# Substitutions in a minibinder against Tubby C 2

The target is Tubby C 2 from Eubacteriales.

Target sequence: MAKLFIKAQDLEEYDSVRVFNERGKEVYYTKDDFIATGHRIKIFLADTISECAYVQEKYGREGSYFEFAARDKFGTVERDTMSRLQRYVIDYDEDLEVEGDGFSWRYVLYRGALPMMTVRNENYLIPGQALNMCETYIMDFDVDSDVLIGLAFALALYALNKYGDFY

Starting binder sequence: PLEFESDEQYRLALKQFEGALRFNERQIRRFEAAGGGAENEEILRGLRAKRARLRAAIERVRARLAQ

Computed backbone of the complex, before any changes:
């Protein structure tokens, strides 16, 4: 069981954001960039230059979609363009489905019938932080091996909703 | 076009799109300052196209919230 925390304001305001664990320790950080093929979010192990995961915008026939990858795991997420509501199509080695509101960070990522990652958006005080409670995106995992790829997916869904071509 | 289910979702979308526009404008300035080359001009074309779409999306969301 593991948790990751991102301050919502930091993600909205900065090109580089820290990701904390439940003890308030930075475990990853991100860098948001734009390259010839579109938006890219690089994910690094904290206190290193070691890129361990990424999110990359791609373009298909029906607009942009987002690649997410961590180590040897890889997938894509896109909007279901046949729906006016928030529906997503995920291509991954396992059957993944989003239930809830990806735009507000209030959803569950299911692997088959089982929750893989539960995402909450709450006013929260990350342990060890001196600042007041703030809007915080919280990612909960039952399985430790799901943490990095789940973070990459959460950032991919965020990028799709924020930067995608659905406007 | 994606529709949102509540005024709160529209307000969140507006905040996020405005942040996306700020990022986009920083990148445009970055690549304009960096100077020429075919790759940089392709990047700038992409950024400017996204800027136009972001501005339109922001206007649509603001209009909806004003109702």
């Amino acid at each position: 069981m593991a948790k990751l925390f991102i301050k919502a304001q930091d993600l909205e305001e900065y090109d580089s954001v820290r990701v904390f664990n439940e003890r308030g320790k930075e475990v990853y950080y991100t860098k948001d960039d734009f390259i010839a093929t579109g938006h890219r979010i690089k994910i690094f192990l904290a206190d290193t230059i070691s890129e361990c995961a990424y999110v990359q915008e791609k373009y298909g026939r029906e607009g942009s979609y987002f690649e997410f990858a961590a180590r040897d795991k890889f997938g894509t997420v896109e909007r279901d363009t046949m729906s006016r509501l928030q529906r997503y199509v995920i291509d991954y080695d396992e059957d993944l489905e989003v239930e809830g509101d990806g735009f507000s960070w209030r959803y569950v990522l299911y692997r088959g019938a089982l929750p893989m990652m539960t995402v909450r958006n709450e006013n929260y005080l990350i342990p060890g932080q001196a600042l007041n409670m703030c809007e915080t995106y919280i990612m909960d995992f039952d399985v430790d091996s799901d943490v990095l790829i789940g973070l990459a997916f959460a950032l991919a869904l965020y990028a799709l909703n924020k930067y995608g071509d659905f406007y | 076009p994606l529709e949102f289910e509540s005024d709160e979702q529209y307000r969140l979308a507006l905040k996020q799109f405005e942040g996306a526009l700020r990022f986009n404008e920083r990148q445009i300035r970055r690549f304009e300052a960096a100077g020429g080359g075919a790759e940089n001009e392709e990047i700038l074309r992409g950024l400017r196209a996204k800027r136009a779409r972001l501005r339109a999306a922001i206007e649509r969301v603001r209009a909806r919230l004003a109702q």

Every structure and every effect on binding described here is a computational prediction, not a measurement.

## L2H/R26Y/R53Y

The starting binder is our first reference. Its L2, in the N-terminal loop, rests on target F166, while R26 on helix 1 and R53 on helix 2 form salt bridges with target D15 and D165. If L2H/R26Y/R53Y were made, binding would probably be severely compromised.

The design cannot be placed reliably on the target, so there are no new contacts to read. Losing two charge pairs and a hydrophobic contact together is a plausible cause.

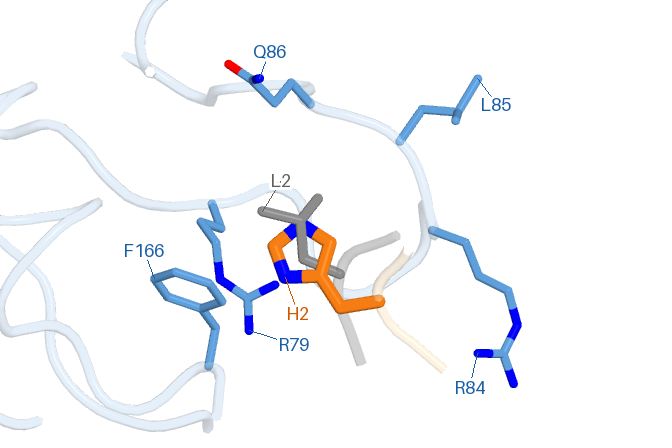
L2H, laid onto the reference pose near target R84, L85 and F166, with the old side chain gray, the new one orange and target residues blue. Each close-up shows one of several predicted models, with close polar atoms joined by dashes; the text counts only contacts that most of the models share.

## E3W/G19S/I43L

Binder E3, in the loop, makes a backbone hydrogen bond with target R84. G19 on helix 1 grazes target E12 and K162, and I43 on helix 2 lies against target F34, I35 and A36. When introduced together, E3W/G19S/I43L improve predicted binding, and this design becomes the reference.

W3 lies on target F166 and hydrogen-bonds to the Y167 backbone, S19 bonds to target K162 and the E12 backbone, and L43 touches only target A36. Serine seems to reach polar partners that glycine cannot, but this design does not separate the three contributions.

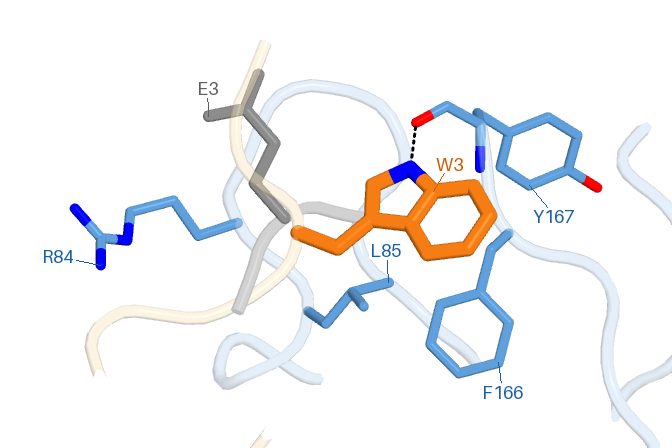
E3W beside target R84, L85, F166 and Y167.

## F23M

Binder F23, on helix 1, sits among target D15, D32, F34, H39 and Y163. As a result of F23M, predicted affinity falls sharply.

Of those partners, methionine keeps only D15, and binder K50 loses its bonds to target Y163 and D165. A slender, flexible side chain probably cannot fill a site that suits a flat ring.

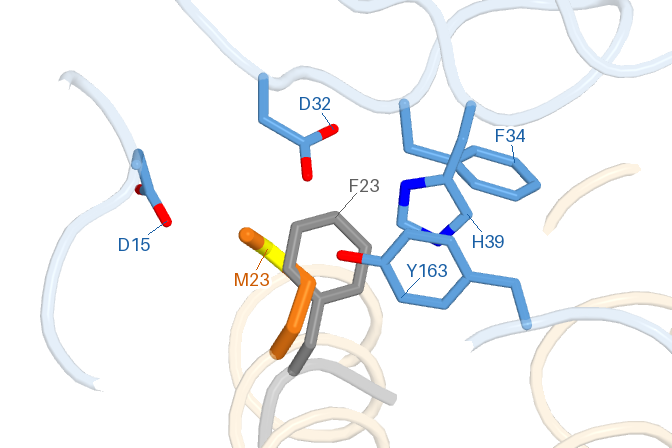
F23M among target D15, D32, F34, H39 and Y163.

## W3R

In the binder's loop, W3 contacts target F166 and the Y167 backbone. W3R appears inconsequential for predicted binding, so the reference stands.

Arginine lies along target R84 and bonds to it backbone to backbone, while binder L2 settles against target R79, L85 and F103. The loop seems to trade one set of contacts for another of similar worth.

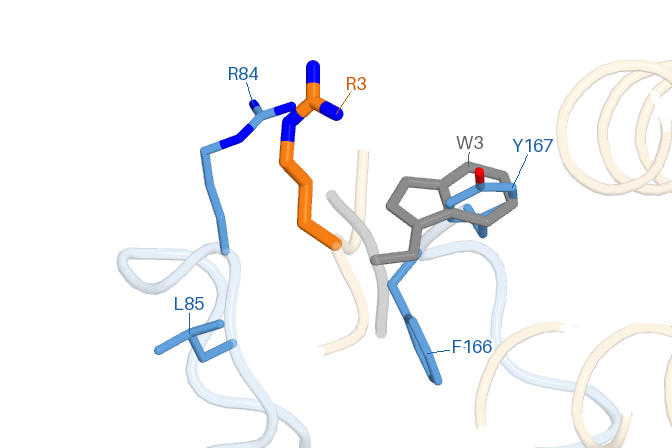
W3R beside target R84, L85, F166 and Y167.

## F4Y

The next loop residue, binder F4, leans on target F103 and F166. The F4Y variant brings no predicted gain or loss and is not carried forward.

Tyrosine only brushes target F103, while binder W3 shifts to target R79 and Q86. Rearrangement of the loop may again make up for what is lost.

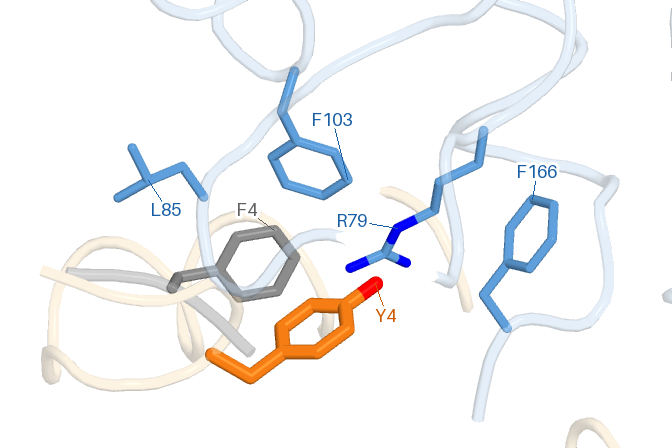
F4Y near target R79, L85, F103 and F166.

## F4K

F4K puts a positive charge in place of the same binder ring, which touches target F103 and F166. The computed verdict is a greatly impaired binder.

Lysine ends up near the like charge of target R84, and binder W3 loses its hold on target F166 and Y167. Since tyrosine is tolerated with little contact, repulsion and a disturbed loop seem likelier causes than lost packing at position 4 alone.

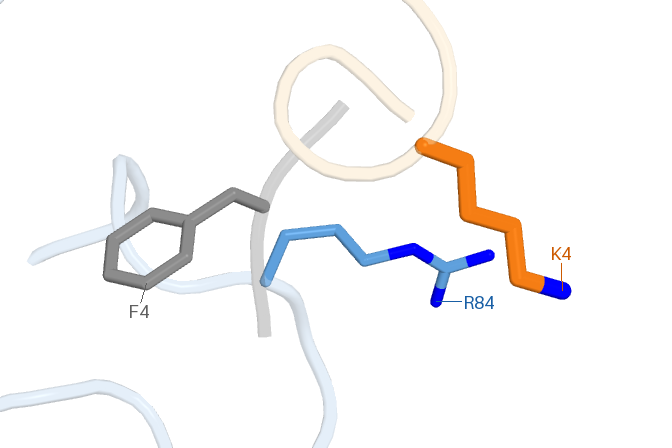
F4K near target R84, with the reference binder laid onto the new pose.

## Q16D/R30M/R53L

On binder helix 1, Q16 touches target F103 and R30 hydrogen-bonds to the target F34 backbone; on helix 2, R53 pairs with target D165. With Q16D/R30M/R53L, binding would be expected to suffer badly.

D16 moves against target K162, M30 finds no lasting partner, and L53 hardly reaches target D165. Binder F23 and Q27 also let go of target F34. The hydrophobic replacements cannot make the arginines' polar bonds, which may explain part of the loss.

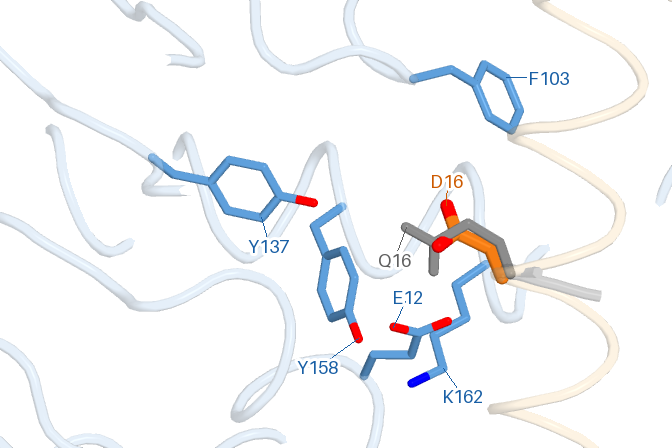
Q16D among target E12, F103, Y158 and K162.

## F17R

Binder F17, on helix 1, rests against target F166. Introducing F17R impairs modelled binding.

Arginine hydrogen-bonds to the backbone of target N161, but the aromatic contact goes, and binder F23 comes away from target F34. The new bond probably does not repay the lost packing.

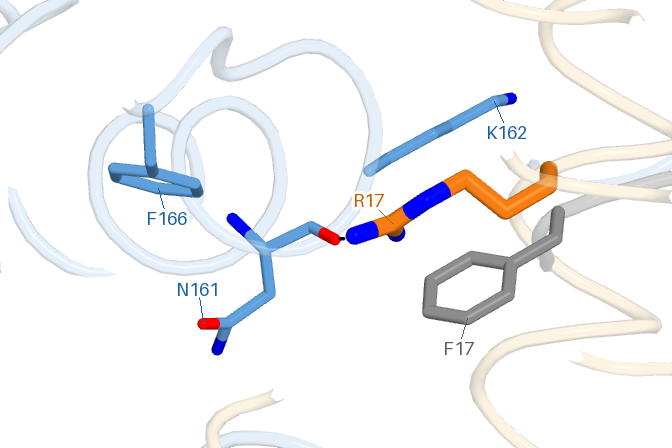
F17R beside target N161, K162 and F166.

## A20G/F23Y/F31Y

Along binder helix 1, A20 sits against target K162 and Y163, F23 occupies its site beside target F34 and H39, and F31 skims target F34. As a result of A20G/F23Y/F31Y, computed affinity decreases steeply.

G20 scarcely reaches alanine's partners, Y23 exchanges packing against target F34 for a hydrogen bond to its backbone, and Y31 remains marginal. Glycine may loosen the helix and the hydroxyl at 23 may fit poorly, but the effects are confounded.

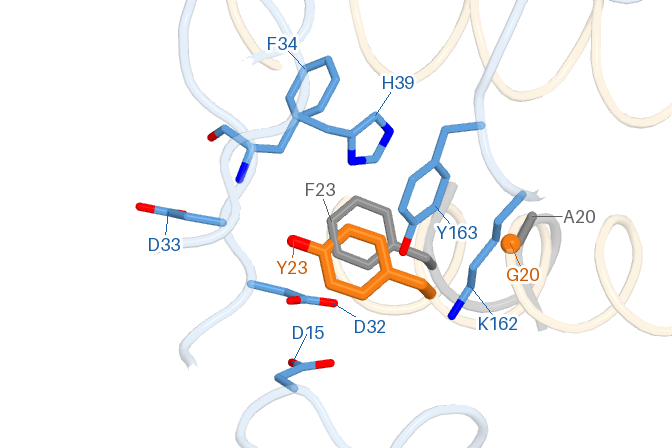
F23Y and A20G with target D15, F34, H39, K162 and Y163.

## F23Y

Here F23Y stands alone, adding a hydroxyl to the binder ring that touches target D15, D32, F34, H39 and Y163. It appears strongly detrimental to predicted binding.

Tyrosine keeps all those partners except F34, and binder K50 switches its salt bridge from target D165 to E57. Methionine also loses F34 and causes that switch, suggesting that the site needs the particular shape of phenylalanine.

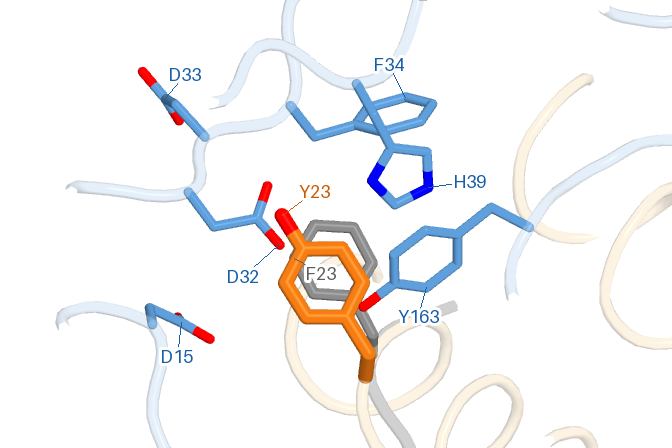
F23Y among target D15, D32, F34, H39 and Y163.

## W3R/Q16K/S19K

Binder W3 contacts target F166 and Y167, Q16 touches target F103, and S19 hydrogen-bonds to target E12 and K162. The W3R/Q16K/S19K variant is one to drop, predicted to bind far worse.

R3 lies near the like charge of target R84, and K19 rests on target E12 and E13 without serine's hydrogen bonds. K16 pairs with target E12, while binder K15 loses its bridges to target E12 and E135. As W3R alone is neutral, I suspect the new lysines, which crowd positive charge around binder K15.

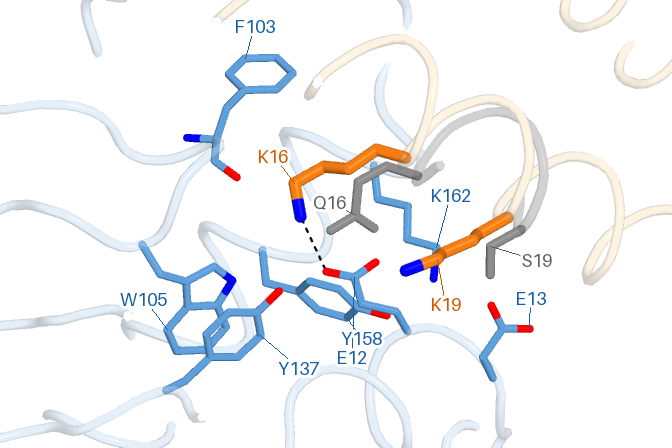
Q16K and S19K near target E12, E13, F103 and K162.

## L12A

Binder L12, early in helix 1, lies against target F103 and S104. For L12A, the predicted verdict is an improved binder, and it becomes the reference.

Alanine keeps both contacts, and binder S19, E39 and L43 gain packing against target E12, A36 and F34, respectively. The smaller side chain may let both helices seat more closely.

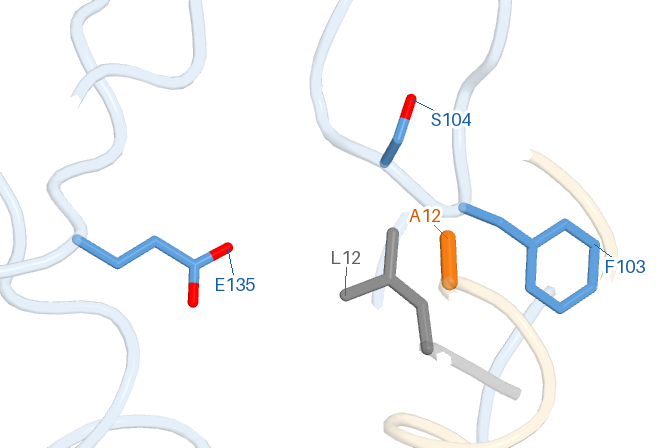
L12A beside target F103, S104 and E135.

## R22Q/R26K/A57Q

On binder helix 1, R22 and R26 pair with target E13 and D15; on helix 2, A57 touches target Y167. If R22Q/R26K/A57Q were made, the prediction is that binding would be compromised.

Neither Q22 nor K26 keeps a stable contact, and Q57 lies on target F166. The lost salt bridges are the likely cost. Lysine preserves the charge at 26 but perhaps lacks arginine's reach.

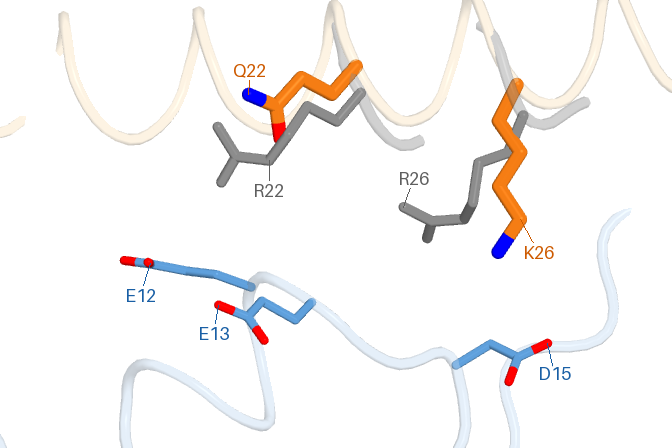
R26K and R22Q near target E12, E13 and D15.

## W3E

Binder W3 now rests on target F166 and Y167, and W3E restores the starting residue. When introduced into this binder, it improves predicted binding and is carried forward in the new reference.

E3 regains the backbone hydrogen bond with target R84, binder L2 settles on target L85 and F103, and binder Q9 meets target D101. Arginine makes the same backbone bond without benefit in an earlier reference, so glutamate's advantage may be its opposite charge near R84, although no salt bridge appears.

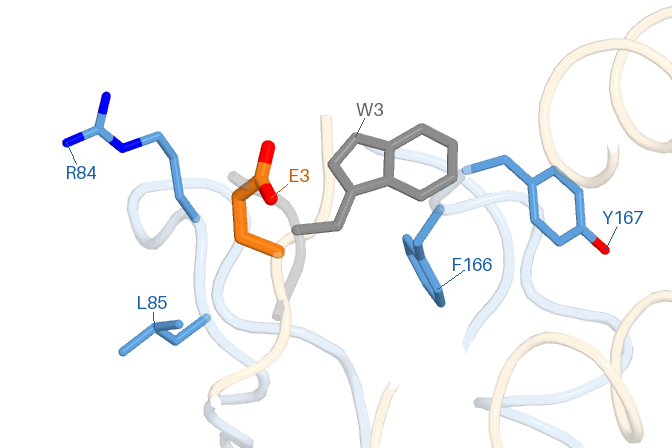
W3E beside target R84, L85, F166 and Y167.

## K15R

Binder K15, on helix 1, bridges to target E12 and E135. With K15R, predicted affinity holds, and the reference keeps lysine.

Arginine makes both salt bridges, so this acidic patch seems content with either long, positive side chain.

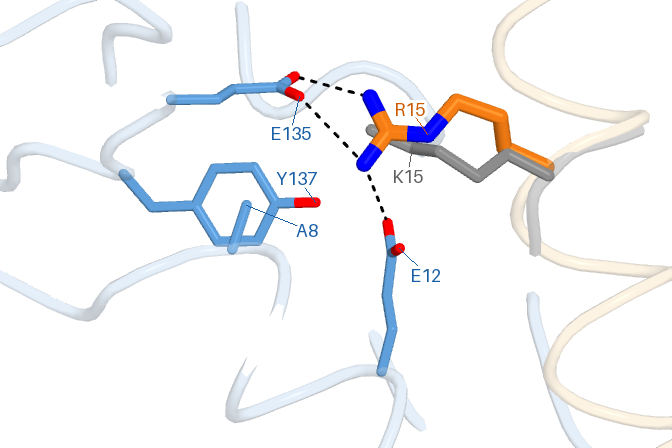
K15R near target E12, E135 and Y137.

## L47Y

Binder L47, on helix 2, presses against target F34. L47Y appears detrimental to modelled binding.

Tyrosine still touches target F34, but binder R30 and F31 lose their contacts with it. The larger ring probably crowds its neighbours away.

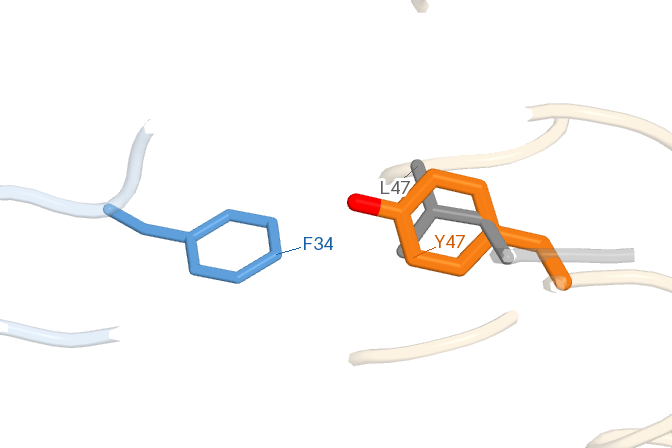
L47Y against target F34.

## Q16M/A34R/L43I

Binder Q16 touches target F103 and Y158 and hydrogen-bonds to the F103 backbone. Binder A34, on helix 1, has no regular partner, and L43 touches target F34 and A36. The Q16M/A34R/L43I variant shows no computed gain or loss, leaving the reference unchanged.

M16 spreads over target F103, Y158, N161 and K162, R34 stays unengaged, and I43 keeps only target A36. Broader packing at 16 may offset the lost hydrogen bond, though the substitutions could also mask one another.

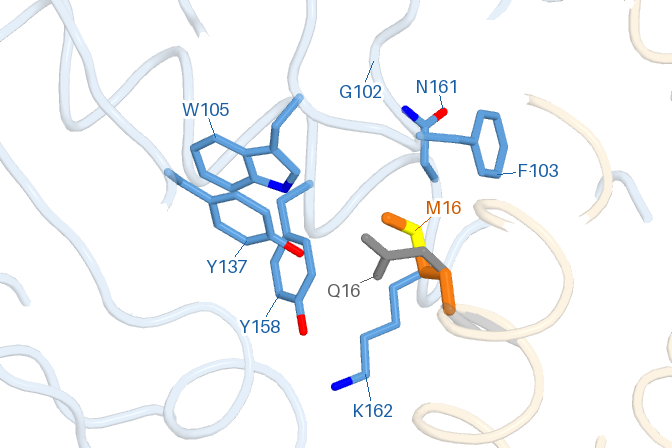
Q16M among target F103, Y158, N161 and K162.

## F31L

Binder F31, late in helix 1, now lies against target F34. The predicted verdict on F31L is an equivalent binder, and the reference stays.

Leucine makes no lasting contact, and binder R30 loses its hydrogen bond to the target F34 backbone. Both interactions seem dispensable, so their loss alone is unlikely to explain L47Y.

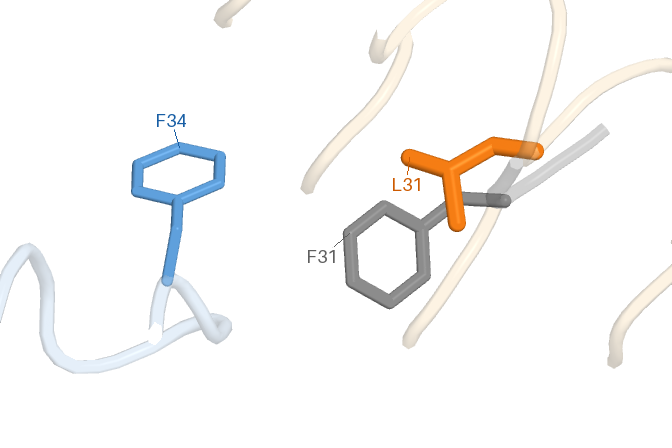
F31L near target F34.

## E39K

Binder E39, on helix 2, touches target A36. If E39K were made, predicted binding would be essentially untouched, so it is not adopted.

Lysine has no consistent partner on the target. The charge reversal is probably tolerated because glutamate makes no salt bridge with the target here.

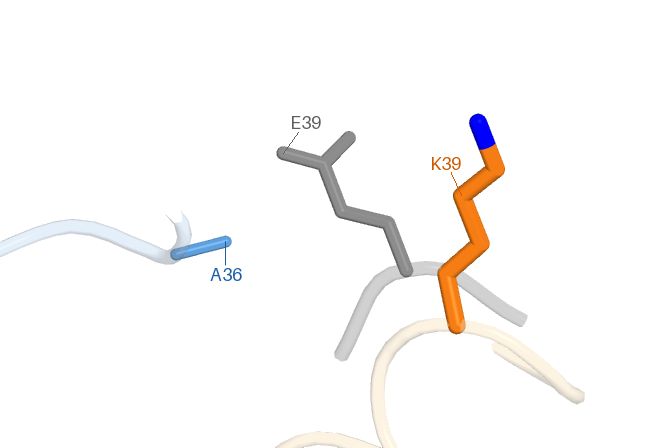
E39K near target A36.

## What this target wants from a binder

The best design is the reference left by W3E. It differs from the start by L12A/G19S/I43L and is predicted to bind far better, with a confidently modelled interface.

Final binder sequence: PLEFESDEQYRAALKQFESALRFNERQIRRFEAAGGGAENEELLRGLRAKRARLRAAIERVRARLAQ

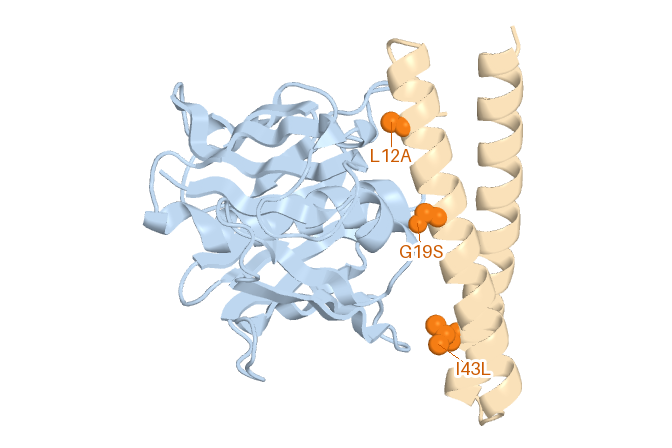
The final complex, with the target pale blue, the binder pale orange and the side chains that differ from the start as orange spheres.

The predictions favor phenylalanine at binder position 23, against target F34, H39 and Y163; both methionine and tyrosine cost heavily. They prefer leucine to tyrosine at 47, beside target F34, and alanine to leucine at 12, against target F103 and S104. Near target F103, F166 and Y167, they favor aromatic residues at binder positions 4 and 17, and disfavor lysine at 4 and arginine at 17.

Around this hydrophobic core, the favored designs match the target's charges: lysine or arginine at 15 for target E12 and E135, and arginines at 22, 26 and 53 for target E13, D15 and D165. They also keep serine at 19, alanine at 20 and an uncharged glutamine or methionine at 16. Apart from position 15, these preferences rest on combined substitutions and are less certain.

In the binder's loop, the predictions favor glutamate over tryptophan at 3, next to target R84. Binder positions 31 and 39 look tolerant, and no design isolates a benefit of leucine over isoleucine at 43. The changes to avoid are reshaping F23, adding bulk at 12 or 47, putting positive charge into the aromatic contacts, and removing several polar bonds at once.